The target was aminomethyltransferase from Tissierellia bacterium, possibly a single domain of the enzyme.

Target sequence: MAQKSGGLKRKIVGFELLDKRISRHGYEVYSENEKIGIVTTGYQSPTLQKSIGLALIDAQYAALGNEIYIDIRNKKVPAKIVSRSFYKK

Starting binder sequence: SARRELLRLFEFFGFDLSEEVDDILEVVEVVIRMEEERGGSDEEIEDEVINALVPIMKYVEGEDGAEFDRAIRRRLRRYFRRRFRAFRRMLR

This is the structural model for those sequences.
Amino acid sequence: MAQKSGGLKRKIVGFELLDKRISRHGYEVYSENEKIGIVTTGYQSPTLQKSIGLALIDAQYAALGNEIYIDIRNKKVPAKIVSRSFYKK
Amino acid sequence: SARRELLRLFEFFGFDLSEEVDDILEVVEVVIRMEEERGGSDEEIEDEVINALVPIMKYVEGEDGAEFDRAIRRRLRRYFRRRFRAFRRMLR
Repeated sequence: MAQKSGGLKRKIVGFELLDKRISRHGYEVYSENEKIGIVTTGYQSPTLQKSIGLALIDAQYAALGNEIYIDIRNKKVPAKIVSRSFYKK
Repeated sequence: SARRELLRLFEFFGFDLSEEVDDILEVVEVVIRMEEERGGSDEEIEDEVINALVPIMKYVEGEDGAEFDRAIRRRLRRYFRRRFRAFRRMLR
């Protein structure tokens, strides 16, 4: 039973993959070798022609433009944090 | 309000997600909109919302097992059984 103390803050961020793979809810998010979050939804946008998603991650990693990695079937696929605003349709 | 209902859901499940609630509400709105645009049924829309919430709850709990996933999905479906339509309506 884990006990906690001061809360690690978390944020929902948008991200785009630098690859044609599609992220899916439940895939893990990494910075280097550390799990920092988890994908909540992934989507290939035909309008933007990009693989995009939303993830809950530890707030210290949430800066726009930060490079993160999505673990897709044991491959760490690079992604970049972007504004959630481009999820409008 | 949908925000208050989402906070109530987190409280019912024992999760301290009050600081994240507005971000999570935005995820829920995005997921619903995307599934509506795909022509998803009410049941499919609910399922996609559950699919987005489960990872959040697993990460907060630090759980990564399939058993936890199945249990929390079942609890969420039970919770939403008669509440999802009203919750969705509150999202305006």

All structures and changes in binding described here were computed predictions, not laboratory measurements.

Round 1 introduced E37W+P55Q into the starting binder, and the modelled interaction got weaker. Binder E37, in helix 2, had no consistent partner, whereas W37 reached target P46. In helix 3, P55 had rested against target H25, G26 and I38, and Q55 kept H25 and G26 but lost I38. Giving up that nonpolar contact may have outweighed a new hydrogen bond from binder N51 to target H25 and a salt bridge from binder E26 to target K88, although the mutations were not tested separately. The starting design remained the running best.

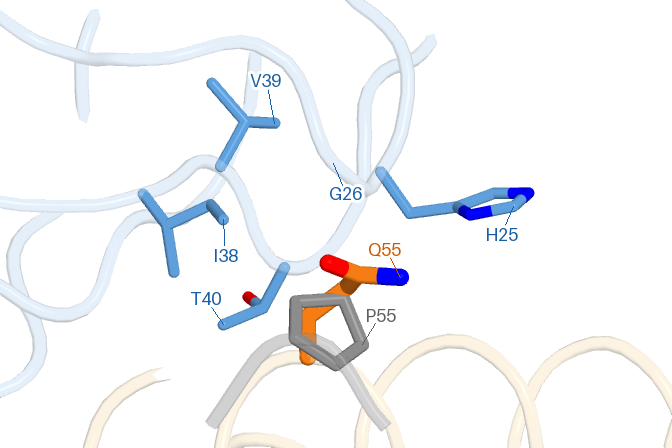
Binder P55Q near target H25, G26, I38, V39 and T40, with the old side chain in gray, the new one in orange and target residues in blue. The close-ups each come from a single predicted structure, whose polar contacts are dashed; the text follows the consensus of the predictions, so the two can differ.

In round 2, D23T+E26M made the modelled interaction much weaker and was discarded. Both original residues, in helix 2, had formed salt bridges with target R84, and D23 had also lain against target I12 and hydrogen-bonded to its backbone. The variant could not be placed reliably, so its contacts were unknown. Neither threonine nor methionine is charged, and removing both acidic partners of R84 at once was a plausible cause.

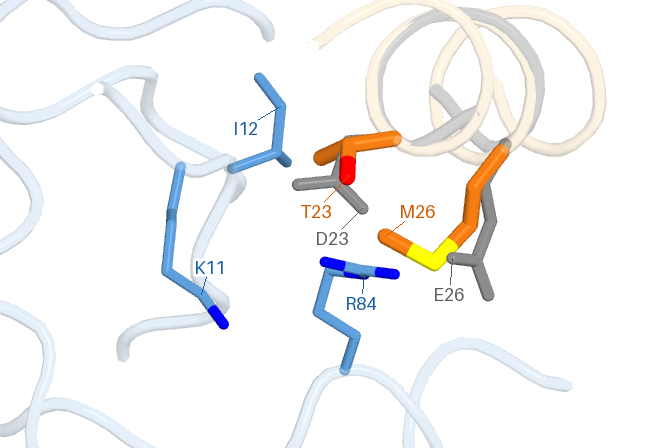
Binder D23T+E26M, overlaid on the earlier design's pose, with target K11, I12 and R84.

Round 3 tested V30I+A52T, which left the modelled interaction essentially unchanged. Binder I30 met target L54 and Y87 just as valine had, and T52, like alanine, only grazed target T40. Binder E19 and I24 gained contacts with target K9 and I12, respectively. The slightly larger side chains seemed to be tolerated without adding anything, and they were not kept.

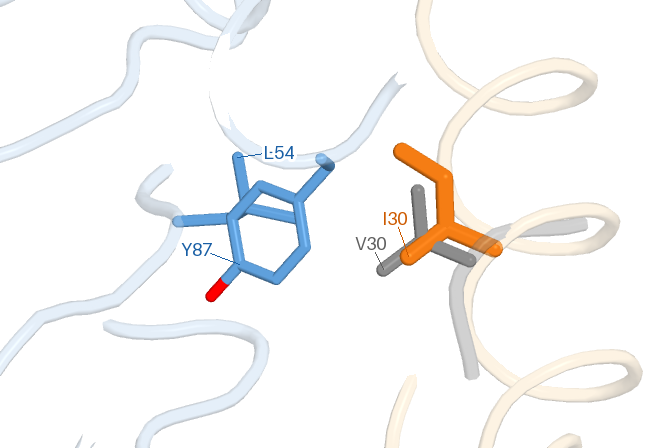
Binder V30I beside target L54 and Y87.

With V27I+V60T in round 4, the modelled interaction became far weaker. Binder position 27, in helix 2, touched the target strand residues I12 and L54 both before and after. T60 lost the marginal contact that V60 had made with target R10, while binder E37 gained hydrogen bonds to target T47 and Y87. These differences did not explain so large a decline, and the pair was dropped.

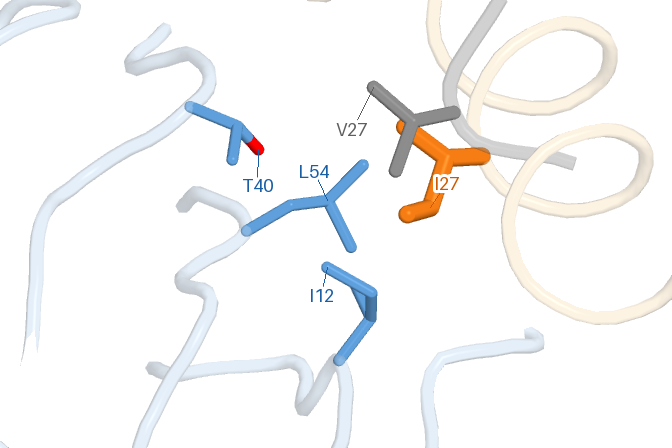
Binder V27I with target I12, T40 and L54.

Round 5 combined E19M+V27I, and the modelled interaction weakened. Binder M19 lost the glutamate's faint contact with target K9. This time I27 touched target I12 but not L54, and binder R33 lost its hydrogen bond to the backbone of target Y87. Because V27I was common to rounds 4 and 5, the extra methylene may have fitted poorly, though it was never tested alone. The starting design stayed in place.

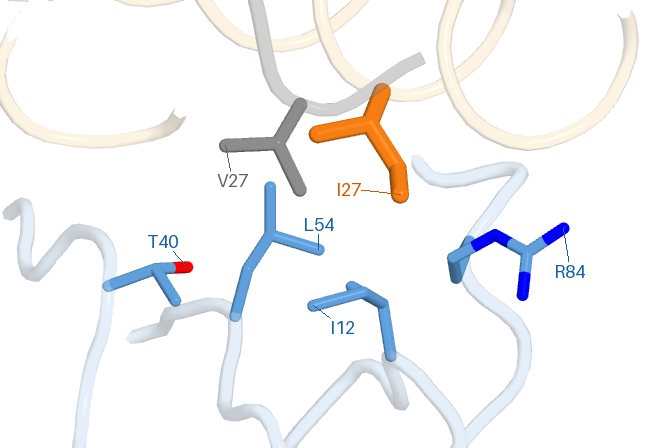
Binder V27I among target I12, T40, L54 and R84.

The mutations of round 6, I24L+R73I, made no appreciable difference to the modelled interaction. Binder position 24 brushed target I12 as either isomer, and replacing R73 in helix 4 removed only a slight contact with target H25. Binder E37 gained contacts with target Y43, T47 and Y87, while R33 lost its bond to target Y87 and I56 its contact with target T40. These shifts may have offset each other, and neither mutation was retained.

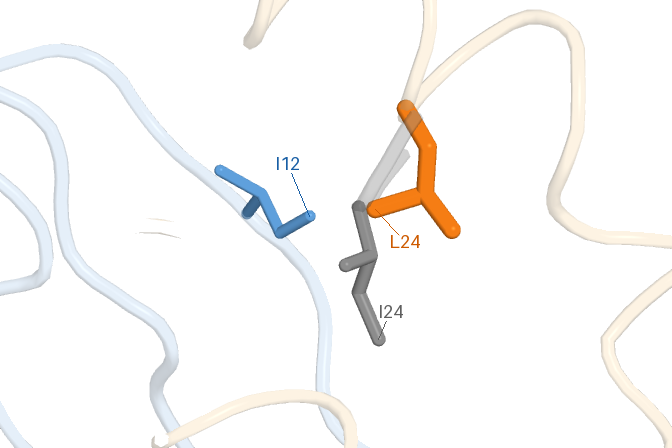
Binder I24L next to target I12.

In round 7, M34I+P55A made the modelled interaction stronger. Binder M34, in helix 2, had leaned on target Y43, and the branched isoleucine reached Y87 as well. A55 gave up proline's contacts with target H25 and G26 but, unlike the glutamine of round 1, kept I38. Alanine also suits a helix better than proline does. Binder N51 hydrogen-bonded to target H25, but it had done so in round 1 too, so that bond was not sufficient by itself. Either mutation could have been responsible, and both entered the running best.

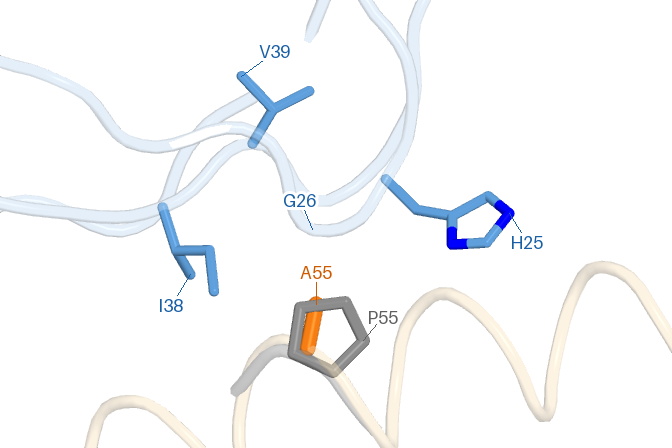
Binder P55A with target H25, G26, I38 and V39.

Round 8 made the single mutation V27H, and the modelled interaction grew much weaker. Binder H27 kept valine's contacts with target I12 and L54 and added a hydrogen bond to T40, and binder E37 bonded to target Y43 and Y87. However, binder V30 lost target Y87, and binder Y59 lost a hydrogen bond to the backbone of target G37. A larger, polar ring in this nonpolar site probably disturbed the neighbouring fit. Together with the isoleucine results, this suggested little room beyond valine, which was kept.

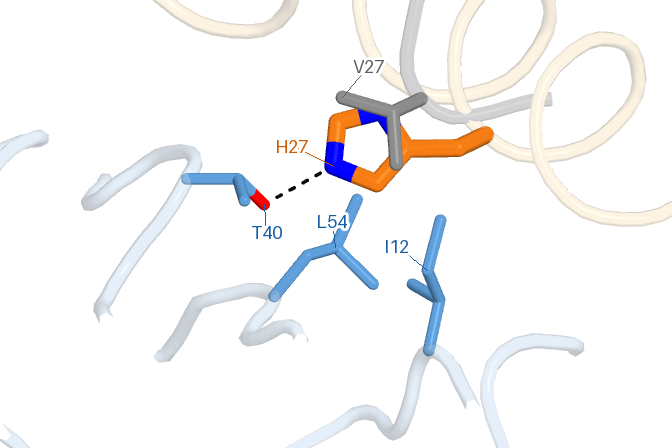
Binder V27H against target I12, T40 and L54.

D23R+I34Q, in round 9, greatly weakened the modelled interaction and was set aside. No dependable arrangement of the complex emerged. Arginine put a positive charge where binder D23 had paired with the positive target R84 and bonded to the I12 backbone. Glutamine put a polar amide where binder I34 had met the rings of target Y43 and Y87. Either could have been damaging, although the loss of D23 was shared with round 2.

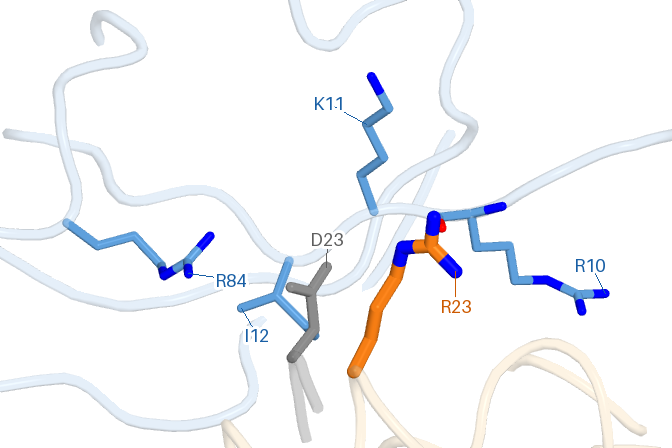
Binder D23R near target R10, K11, I12 and R84.

Round 10 tried I56M+Y59E, giving a far weaker modelled interaction. Binder M56 preserved isoleucine's contacts with target T40 and L56. Binder Y59, in helix 3, had lain across target R10 and K35 through I38, hydrogen-bonding to D58 and to the backbone of I36 and G37. E59 still touched R10, G37 and I38, reached L56 and formed a salt bridge with K35, but those hydrogen bonds were gone. Binder E20 also lost a salt bridge to target R10, and binder D23 its bond to the target I12 backbone. A charge pair was probably a poor substitute for tyrosine's ring and hydrogen bonds. The running best was unchanged.

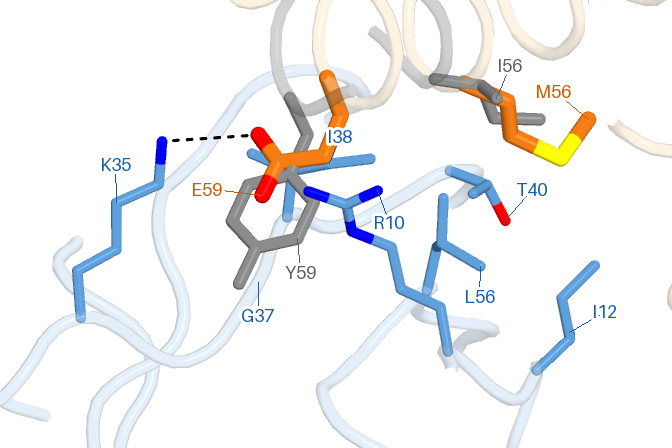
Binder I56M+Y59E with target R10, I12, K35, G37, I38, T40 and L56.

In round 11, E26L alone made the modelled interaction stronger. Binder E26 had both lain against target R84 and formed a salt bridge with it, and leucine kept only the packing. That salt bridge was therefore dispensable, perhaps because binder D23 still paired with R84 while leucine covered the arginine's aliphatic stem. The contrast with round 2 pointed to D23 as the more important acid. An unfavorable approach of binder D64 to target E28 also disappeared. E26L was carried forward.

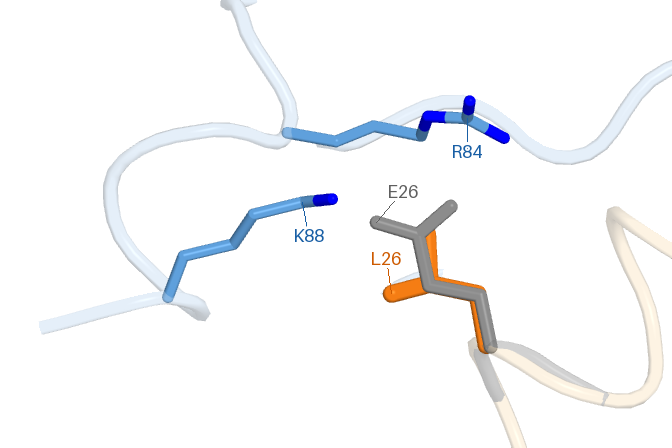
Binder E26L beside target R84 and K88.

Round 12 brought R33E+Y59G, under which the modelled interaction became much weaker. The model could not settle on a placement for this variant. Glutamate reversed the charge of binder R33, which had bonded to the backbone of target Y87, and glycine removed the entire Y59 side chain while favoring helix less. The R33 bond had vanished without net harm in round 6, so the tyrosine was the likelier cause. Both mutations were rejected.

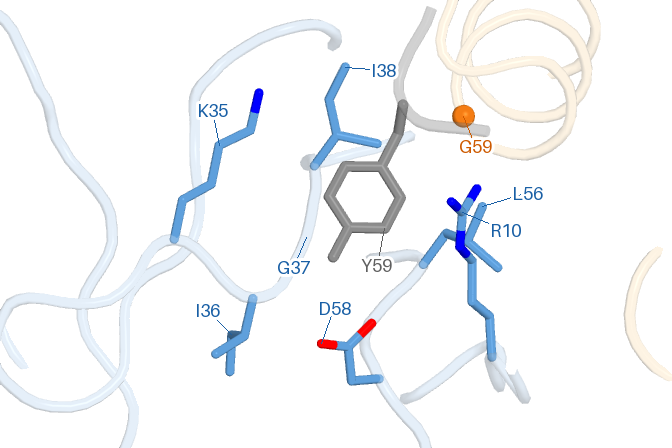
Binder Y59G with target R10, K35, I36, G37, I38, L56 and D58.

With E19D+V31T in round 13, the modelled interaction got stronger. Binder position 19 stayed peripheral, skimming target G7 and L8 as glutamate and only L8 as aspartate. In helix 2, V31 had rested against target T41, and T31 hydrogen-bonded to it. Threonine has nearly the shape of valine, so it could supply a polar partner without extra bulk. This was the more likely source of the gain, though it was not isolated. Both mutations joined the running best.

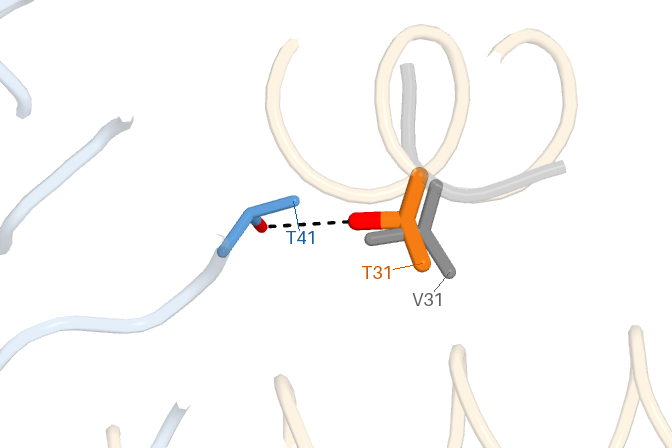
Binder V31T facing target T41.

Round 14 tested S18P, and the modelled interaction held steady. Neither serine nor proline at this binder position in helix 2 made lasting contact with the target, which fitted the lack of effect. Serine was retained.

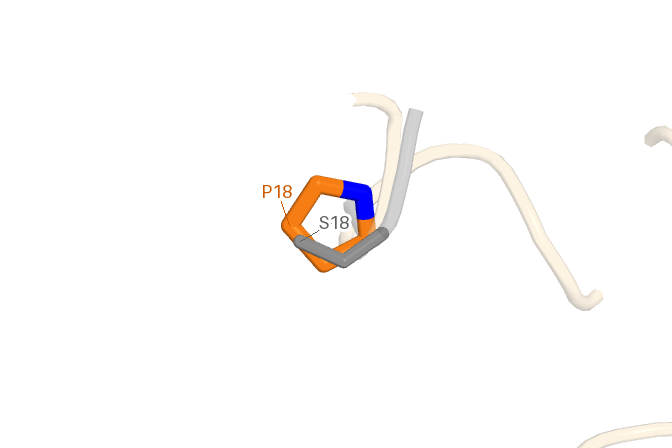
Binder S18P, with no target residue close enough to be drawn.

In round 15, A52S+V60L left the modelled interaction weaker. Binder A52, in helix 3, had sat against target T40, and serine hydrogen-bonded to that residue's backbone instead. Binder L60 touched target R10 as valine had. The adjacent binder Y59 gained target L56 but lost K35 and its bond to the G37 backbone. One or both mutations may have nudged the tyrosine out of position, and the pair was not adopted.

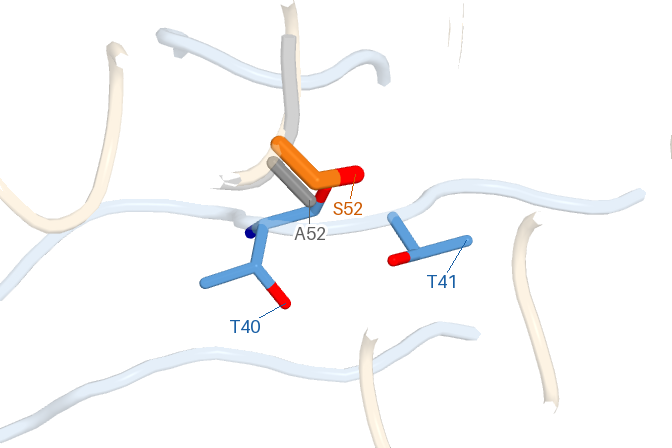
Binder A52S near target T40 and T41.

S18P+D64S, in round 16, had no clear effect on the modelled interaction. Binder position 18 and loop position 64 lacked a regular target partner both before and after, and the running best stood.

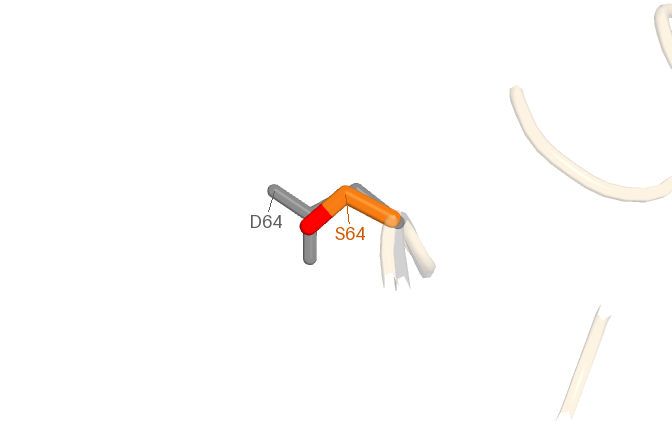
Binder D64S, with no target residue near enough to show.

Round 17 examined D64S alone, and the modelled interaction was about the same. With no persistent target contact for either residue, the charge on this binder loop appeared unimportant in this design. Aspartate was kept.

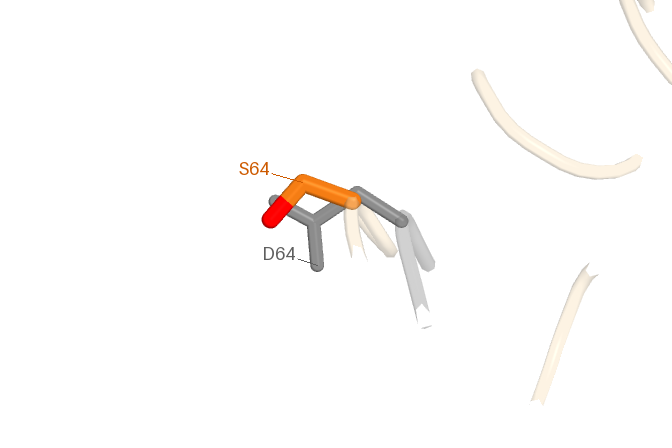
Binder D64S as a single mutation, with no target residue in drawing range.

In round 18, E35A left the modelled interaction roughly as it was. Binder position 35, in helix 2, did not engage the target consistently as either residue. Binder L26 gained a contact with target Y87 to no evident benefit, and the mutation was not kept.

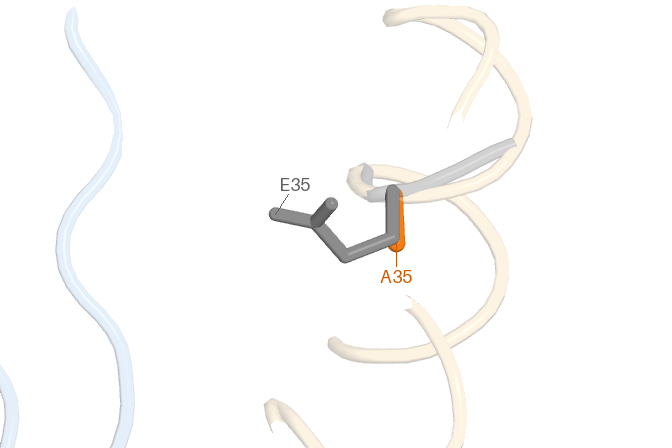
Binder E35A, with no target residue close enough to appear.

The best design overall came from round 13 and carried E19D+E26L+V31T+M34I+P55A. Its modelled interaction was far stronger than that of the starting design, and its interface was predicted with confidence.

Final binder sequence: SARRELLRLFEFFGFDLSDEVDDILLVVEVTIRIEEERGGSDEEIEDEVINALVAIMKYVEGEDGAEFDRAIRRRLRRYFRRRFRAFRRMLR

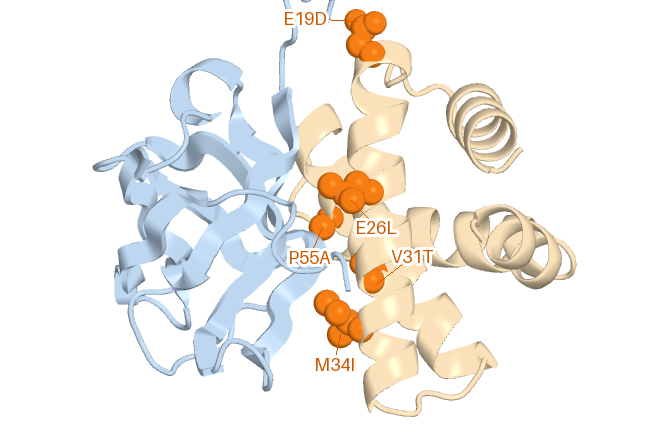
The whole final complex, with the target in pale blue, the binder in pale orange and side chains differing from the start as orange spheres.

The predictions favored a binder that laid helices 2 and 3 across the target's strands and adjoining loops, held by two apparent anchors. One was an aspartate at binder position 23, pairing with target R84 and bonding to the I12 backbone. The other was a tyrosine at 59, covering target R10 and K35 through I38 and bonding to D58 and the strand backbone. Every variant that replaced either had a much weaker modelled interaction, although each also carried another mutation.

Around these anchors, the predictions mostly favored small to medium nonpolar side chains. In helix 2, these were leucine at 26 against target R84, valine at 27 against I12, valine or isoleucine at 30 against L54 and Y87, and isoleucine at 34 against Y43. In helix 3, they were alanine at 52 against target T40, alanine at 55 against I38, isoleucine at 56 against T40 and L56, and valine at 60 against R10. Binder T31, E37 and N51 supplied hydrogen bonds to target T41, Y43 and H25, respectively.

The predictions argued against extra bulk at binder position 27, against removing or reversing the charge at 23, and against replacing or displacing Y59. Changes at 18, 35 and 64 offered little. A new hydrogen bond or salt bridge was no guarantee of stronger predicted binding, and it appeared worthwhile only when the surrounding fit was preserved.